Client: The target is a YdhG-like domain-containing protein from an unclassified Microcella, possibly just one domain of it: MPPAIEQFLGSVPQPEAARALRTLCALILAAEPRLGAAIKWNAPSFTLDGRDVVTTGVNRDGSIRLVLHRGAARAAPGTQRPTMDDPDALLEWRGVDRAIATFADDGAVRGNADAVRALVRQWVSTAEPTTA

The starting design is an 88-residue helical minibinder: SEALEEIVREIKRELARDSEDNTVIRMLIDEIIELVRRAIEEDPEAARILRFYYRRFRALKRRIKRRFTPGLVREFIRLVRELQRELQ

The two are predicted to dock like this:
């Protein structure tokens, strides 16, 4: 677990949310070990070669988010949503370049561990410069 | 620009949608700030105006980070509108 993420997790006041977020961050890094990690907008955030691809968050009700995105760079006009294999329908899409999955607690994150890793791996693959 | 106008429309749509999950609005704010940052590098004649608004956008982002409110987001939109007028 990167030091910045570890330090942030120690600051989360809700123990249940901290556990779920720790599990989620571990799954993201396991899916793609090349990801850099930082805290952005008071949340664990992940980059591929300096490009933002994944962020996380904690909702007021204690549920946590996995957010697939492309950072501050906007998609070109006419860009299509990438094909993603999401058989459990975990993703709620917000346009062509952002998708959100929400997990109620640590049990939900752990119960979807394989799906989370697969979604992160697929998304990171679409962000690579040679993946046309 | 059309890019700024499109982003402002998306922010307004997200404000109407769901105030608990503000993740998309935060990303859209960063998109505006990044567009301005790049424009500073690409347009030396407008750079002074762009840097003035860049600093104001970053200051307002810090306030939104401390406490997210729709009012602060609307203030951010108002600053985007001011910049658009200054660049005409």
């Amino acid at each position: 677990m990167p030091p910045a993420i570890e330090q942030f997790l120690g600051s989360v006041p809700q123990p249940e949310a901290a556990r779920a977020l720790r599990t989620l961050c571990a799954l993201i890094l396991a899916a793609e070990p090349r990801l850099g990690a930082a805290i952005k907008w008071n949340a664990p955030s992940f980059t591929l070669d300096g490009r933002d691809v994944v962020t996380t968050g904690v909702n007021r009700d204690g549920s946590i988010r996995l957010v697939l995105h492309r950072g501050a760079a906007r998609a070109a006009p006419g860009t299509q949503r990438p094909t993603m294999d999401d058989p459990d329908a975990l993703l709620e899409w917000r346009g062509v370049d952002r998708a959100i999955a929400t997990f109620a607690d640590d049990g939900a994150v752990r119960g979807n561990a394989d799906a989370v890793r697969a979604l992160v791996r697929q998304w990171v693959s679409t962000a690579e410069p040679t993946t046309a | 620009s059309e890019a700024l106008e499109e982003i402002v429309r998306e922010i307004k749509r997200e404000l109407a949608r769901d105030s608990e999950d503000n993740t998309v609005i935060r990303m859209l704010i960063d998109e505006i700030i990044e567009l301005v940052r790049r424009a500073i590098e690409e347009d030396p004649e407008a750079a002074r105006i762009l840097r003035f608004y860049y600093r104001r956008f970053r200051a307002l982002k810090r306030r939104i980070k401390r406490r997210f409110t729709p009012g602060l987001v609307r203030e951010f939109i108002r600053l985007v509108r001011e910049l658009q007028r200054e660049l005409q």

Where does it sit?

Consultant: On an arginine-rich patch. The target's strands supply Thr55, Arg65, Val67 and Ile100, and its loops supply Trp41, Asn42, Arg60, His69, Gly71, Ala72, Arg74, Glu92, Arg94 and Arg98. The binder meets it mainly through helices 1, 2 and 3. Every structure and binding effect here is a computational prediction, with no measurements behind it.

Client: The starting design is the current lead, then. What about V24E with Y54F? Val24 in helix 2 rests against target Arg94, while Tyr54 in helix 3 has no regular contact.

Consultant: Predicted binding is weaker, so the lead stands. The candidate has no dependable placement. Glutamate might seem suited to arginine, but this spot may need a hydrophobic group against the arginine's hydrocarbon stem.

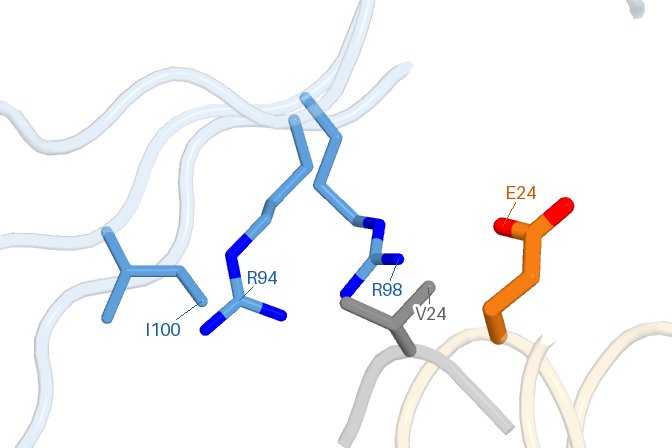
V24E beside target Arg94, Arg98 and Ile100, with the old side chain gray, the new one orange and the target's residues blue. Only one of the repeated predictions is pictured each time, with dashes for its possible hydrogen bonds; some don't hold up in repeat predictions, and the text doesn't count them.

Client: And D21T with L50A? Asp21 in helix 2 forms a salt bridge with target Arg65; Leu50 in helix 3 stays off the target.

Consultant: This candidate is predicted to bind more tightly and becomes the current lead. Thr21 only grazes target Arg94, Ala50 remains uninvolved, and binder Glu20 gains contact with target Asn59. The salt bridge appears dispensable, though the contacts don't explain the gain.

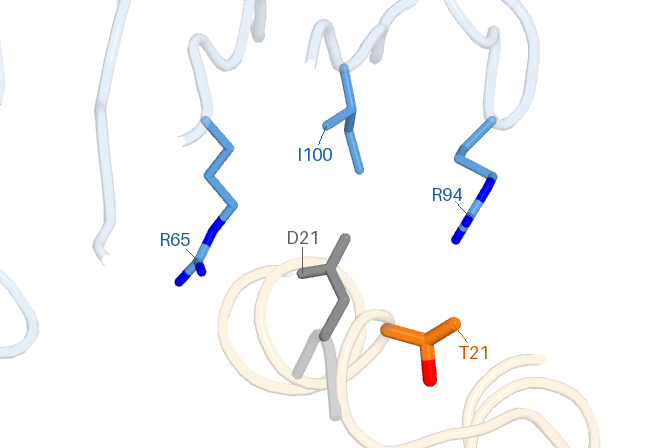
D21T near target Arg65, Arg94 and Ile100.

Client: What about E14R and E31D? Glu14 in helix 1 pairs with target Arg94. Glu31 in helix 2 lies against target Ala72 and bridges Arg74 and Arg98.

Consultant: The pair is predicted to be very harmful, and no reliable complex emerges. Arg14 would face a like charge, while the shorter Asp31 may not reach both arginines.

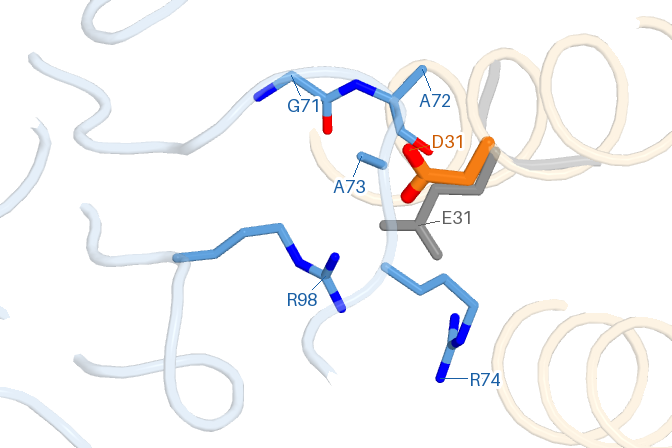
E31D overlaid on the lead's pose, near target Ala72, Arg74 and Arg98.

Client: In helix 3, what do K61E and K65F do? Both lysines lean on target Trp41, and Lys65 has a backbone hydrogen bond with target Asn42.

Consultant: Predicted binding is much weaker. Phe65 still touches the tryptophan and binder Met27 reaches it, but binder Glu61, Ile29 and Ile64 do not. The Asn42 bond goes, as does binder Thr23's contact with target Val67. The long lysines probably help enclose the ring.

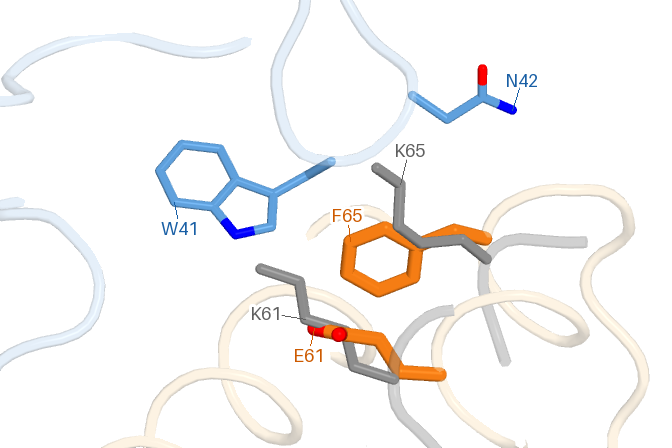
K65F and K61E by target Trp41 and Asn42.

Client: How about E14D and T21S? Glu14 has its salt bridge to target Arg94, which Thr21 just brushes.

Consultant: This is computed to be strongly unfavorable. Yet Asp14 keeps the bridge, and Ser21 hydrogen-bonds to target Asn59. Binder Thr23 loses target Val67, so the smaller side chains may seat helix 2 less well.

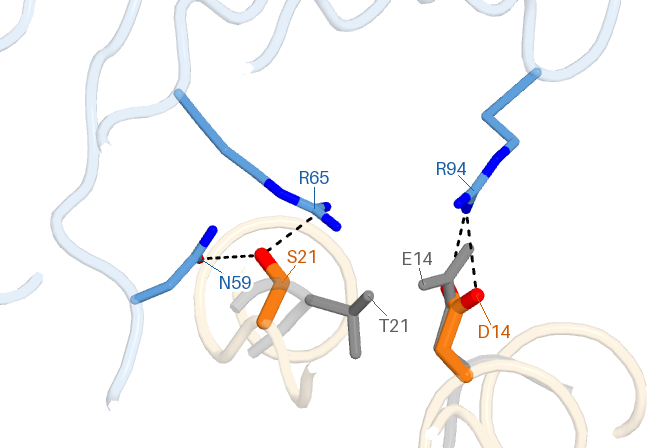
T21S and E14D near target Asn59, Arg65 and Arg94, with the old binder overlaid on the new pose.

Client: And S19Y with R26K? Ser19, in a loop, skims target Arg60. Arg26 in helix 2 lies on target Trp41, close to the like-charged Arg65.

Consultant: These are predicted to be harmless but no help, so the lead is unchanged. Tyr19 finds no lasting partner, and Lys26 keeps both of arginine's neighbors. Either long, positive side chain seems able to cover the tryptophan.

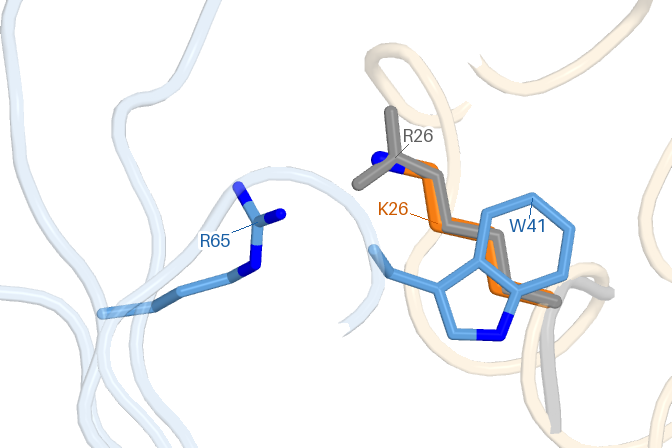
R26K beside target Trp41 and Arg65.

Client: What of T23F and L28A, both in helix 2? Thr23 hydrogen-bonds to target Arg65 and touches Val67; Leu28 lightly contacts target Arg74 and Arg98.

Consultant: The candidate is predicted to bind far more weakly. Phe23 meets target Val67, His69 and Arg98 but lacks the hydrogen bond, and Ala28 grazes target Ala72. The binder shifts, gaining some contacts while its Ile7 leaves target Arg74 and its Glu14 leaves Arg94. The ring may be too bulky for the original seating.

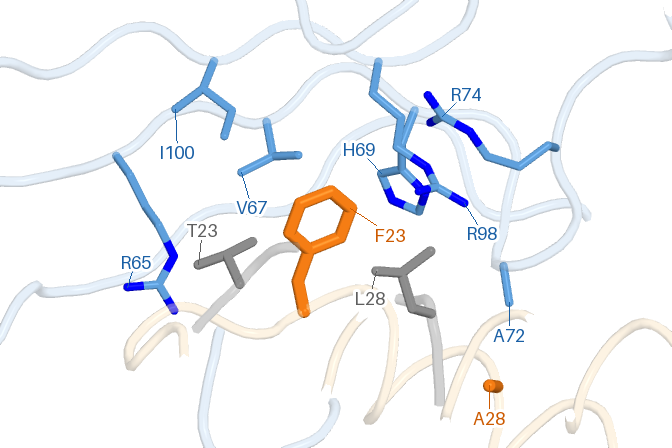
T23F and L28A among target Arg65, Val67, His69, Ala72 and Arg98.

Client: Take R17I with M27A. Arg17 in helix 1 lies against target Arg94 despite their shared charge. Met27 in helix 2 covers target Val67, His69 and Arg98.

Consultant: Predicted binding drops sharply, and the binder's position becomes uncertain. Alanine probably leaves a gap where methionine filled the interface, though Ile17 could contribute too.

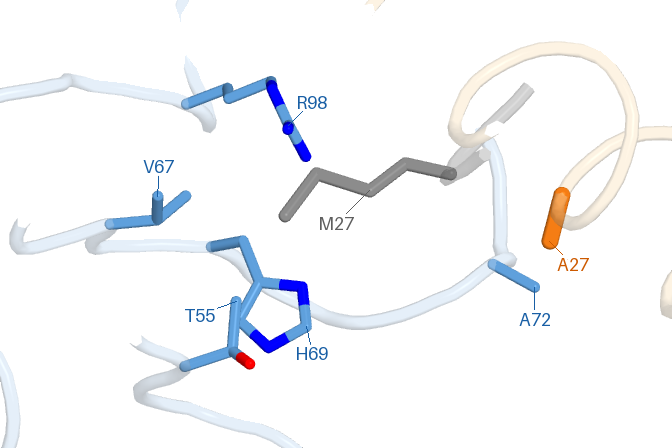
M27A facing target Val67, His69 and Arg98.

Client: What happens with S19D and V73A? Ser19 has only that faint contact with target Arg60, and Val73 in helix 4 has no steady one.

Consultant: They are predicted to be helpful, making this the current lead. Asp19 forms a salt bridge with target Arg94, and the binder's Ala73 stays clear. Binder Glu20 trades target Asn59 for Arg60, Thr21 meets target Arg65, and Thr23 meets target Ile100. Extra negative charge plausibly suits these arginines, although V73A may share the credit.

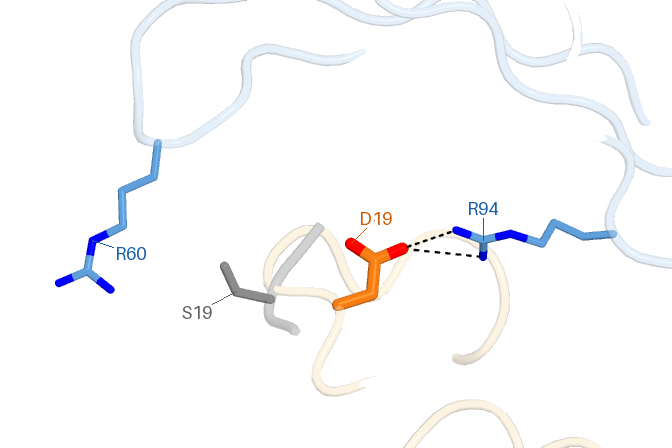
S19D near target Arg60 and Arg94.

Client: And E14W with M27P? Glu14 bridges to target Arg94, and Met27 spans target Val67, His69 and Arg98.

Consultant: Together they are computed to be highly unfavorable, with no convincing arrangement of the two chains. Tryptophan cannot form the salt bridge, and proline likely disrupts helix 2 as well as removing methionine's reach.

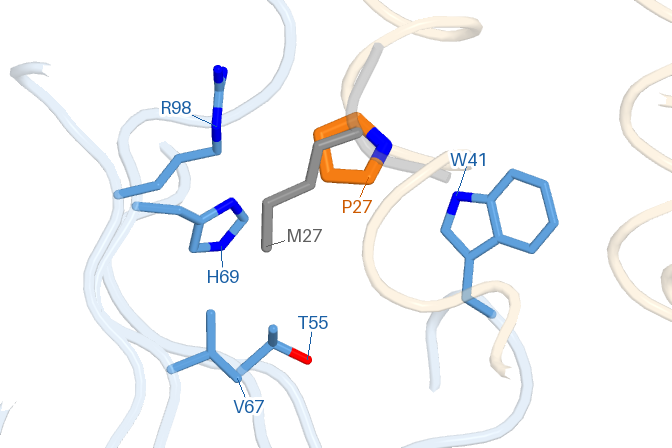
M27P overlaid on the lead's pose, near target Val67, His69 and Arg98.

Client: How do E6D and E10D fare in helix 1? Glu6 pairs with target Arg74, and Glu10 with both Arg74 and Arg98.

Consultant: Predicted binding is far weaker, and no placement can be trusted. The charges are unchanged, so the likely costs are aspartate's shorter reach and lower preference for helices.

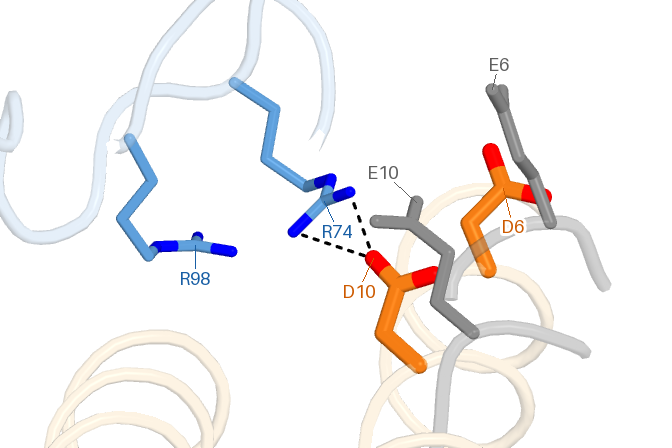
E10D and E6D by target Arg74 and Arg98.

Client: What about I7W and D30W? Ile7 in helix 1 rests on target Arg74. Asp30 in helix 2 sits against target Trp41 and hydrogen-bonds to it.

Consultant: These are predicted to be very harmful, leaving the complex ill-defined. Two large rings may crowd the interface, and tryptophan cannot stand in for aspartate as a hydrogen-bond acceptor.

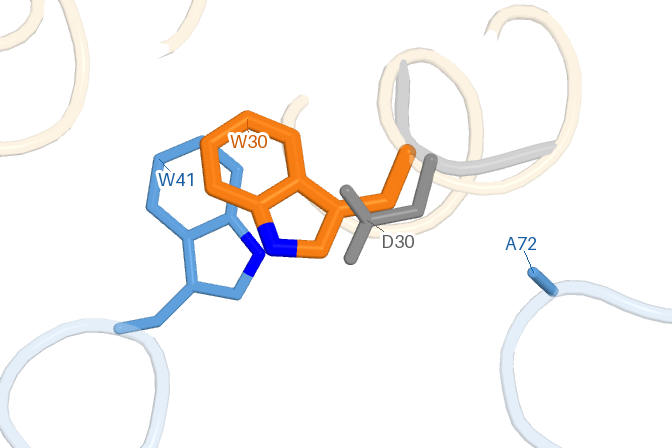
D30W overlaid on the lead's pose, beside target Trp41 and Ala72.

Client: And E10D with T23S? Glu10 holds target Arg74 and Arg98, while Thr23 bonds to target Arg65 and touches Val67 and Ile100.

Consultant: This candidate is predicted to bind much more weakly and lacks a settled position. Serine keeps the hydroxyl but loses the methyl that probably fits those hydrophobic residues. However, E10D also appears in another weakened candidate and could account for the loss.

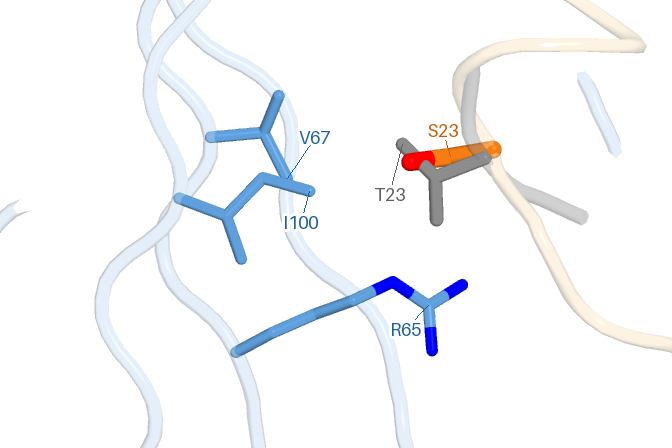
T23S overlaid on the lead's pose, near target Arg65, Val67 and Ile100.

Client: How about E10A with E31D? Both glutamates form salt bridges with target Arg74 and Arg98.

Consultant: The combination is computed to be strongly unfavorable, without a credible binding arrangement. Removing one carboxylate and pulling back the other probably leaves both arginines poorly matched.

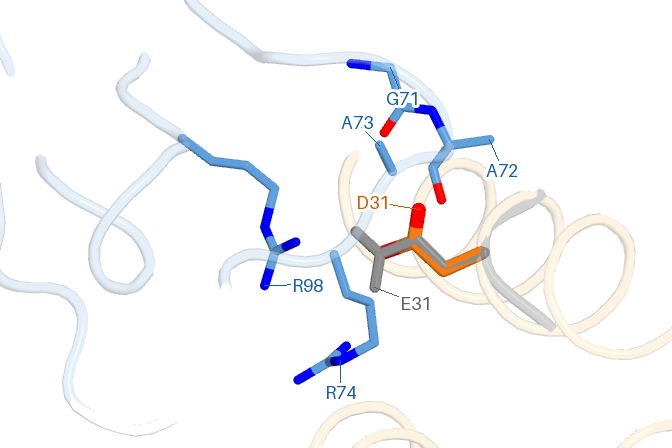
E31D overlaid on the lead's pose, by target Ala72, Arg74 and Arg98.

Client: What do A3V and R38Q do? Ala3 in helix 1 has no regular partner, and Arg38 in helix 2 grazes the target's Ala73.

Consultant: Predicted binding is stronger, so this becomes the current lead. Val3 brushes target Arg74, Gln38 makes no lasting contact, and binder Asp30 now touches target Ala72. Shedding a positive charge may help near so many arginines, but these small contact changes don't settle the cause.

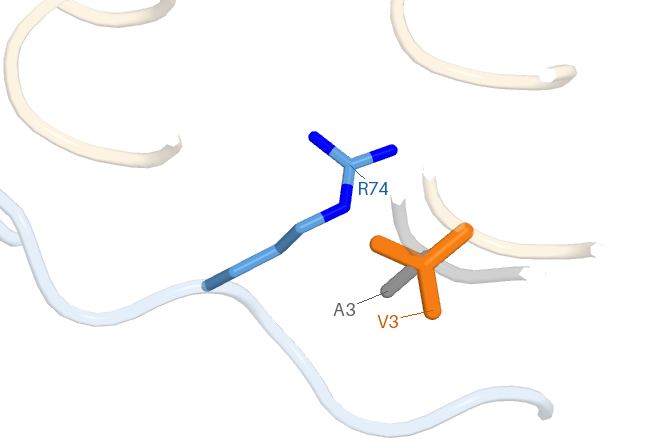
A3V beside target Arg74.

Client: And E10T with D30E? Glu10 bridges target Arg74 and Arg98; Asp30 bonds to target Trp41 and touches Ala72.

Consultant: The pair is predicted to be severely harmful, and the binder has no clear resting place. Threonine cannot make those salt bridges, and the longer Glu30 may overshoot the tryptophan.

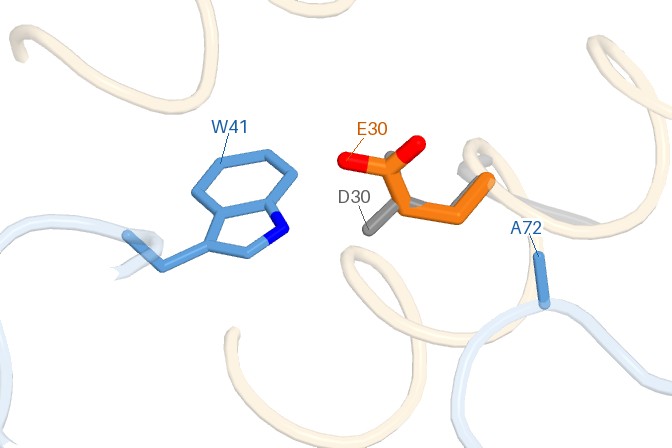
D30E overlaid on the lead's pose, near target Trp41 and Ala72.

Client: What about R17Q and V36S? Arg17 now has a salt bridge with target Glu92 while lying against Arg94. Val36 in helix 2 stays off the target.

Consultant: Predicted binding is much weaker, with no trustworthy pose. Glutamine, like isoleucine, lacks the charge to pair with Glu92. Serine might also destabilize the binder's own helical bundle.

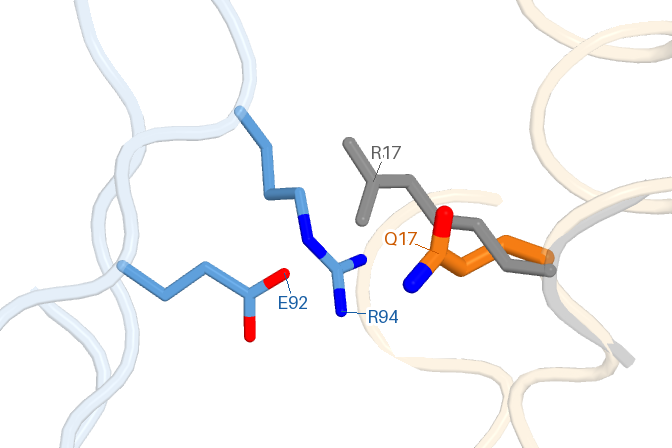
R17Q overlaid on the lead's pose, by target Glu92 and Arg94.

Client: And E31S with K65N? Glu31 contacts target Ala72 and bridges Arg74 and Arg98, while Lys65 leans on target Trp41.

Consultant: This candidate is predicted to bind far more weakly. Ser31 hydrogen-bonds to target Ala72's backbone but loses both bridges, and Asn65 leaves the tryptophan. The binder shifts: its Asp18 and Asp19 pair with target Arg60 and Arg65, while its Thr23 loses target Arg65, Val67 and Ile100. The new bonds apparently cannot replace the original anchors.

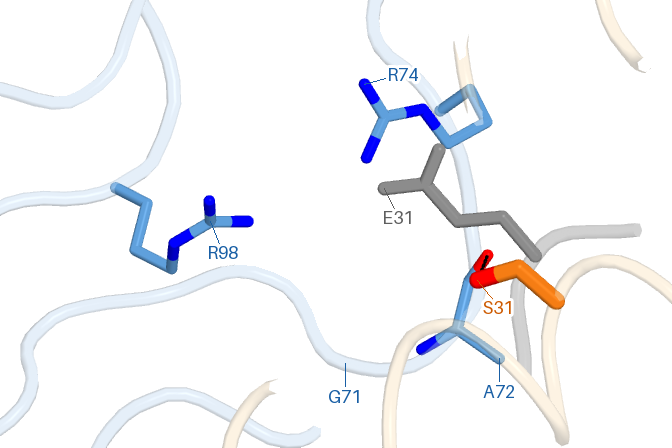
E31S near target Ala72, Arg74 and Arg98.

Client: Which design comes out best overall?

Consultant: The one carrying A3V, S19D, D21T, R38Q, L50A and V73A. It has a confidently modelled interface and is predicted to bind much more tightly than the start. Its sequence is: SEVLEEIVREIKRELARDDETNTVIRMLIDEIIELVRQAIEEDPEAARIARFYYRRFRALKRRIKRRFTPGLAREFIRLVRELQRELQ

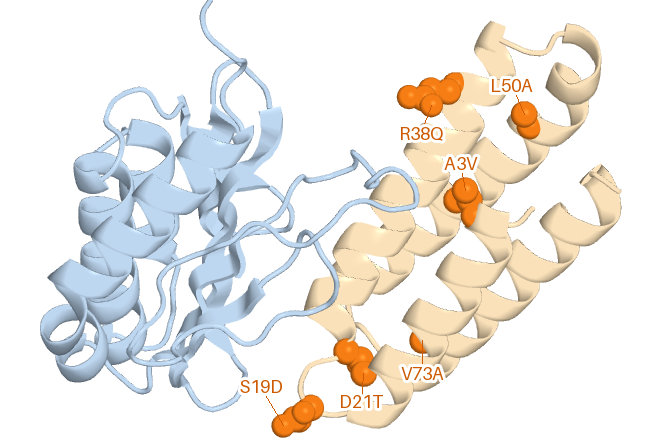
The whole final complex, with the target pale blue, the binder pale orange and the side chains that differ from the start as orange spheres.

Client: So what does this target want from a binder?

Consultant: The predictions favor keeping the central contacts and adjusting the edges, where less positive or more negative charge may help. Substitutions come in pairs throughout, so each position's needs are inferred.

They favor full-length glutamates at binder positions 10 and 31 for target Arg74 and Arg98, and at 14 for Arg94. Binder Arg17 supplies a positive partner for target Glu92. Between these charges, the binder needs well-fitted hydrophobic groups: Ile7 on target Arg74, Val24 on Arg94 and Arg98, and Met27 on His69 and Arg98. Binder Thr23 offers a hydroxyl to target Arg65 and a small nonpolar surface to Val67 and Ile100.

Around target Trp41, the predictions favor the binder's short hydrogen-bonding Asp30, hydrophobic Ile29 and Ile64, lysines at 61 and 65, and arginine or lysine at 26. They argue against shortening or neutralizing the key glutamates, putting large rings at 7, 14, 23 or 30, charging position 24, or replacing Met27 with alanine or proline.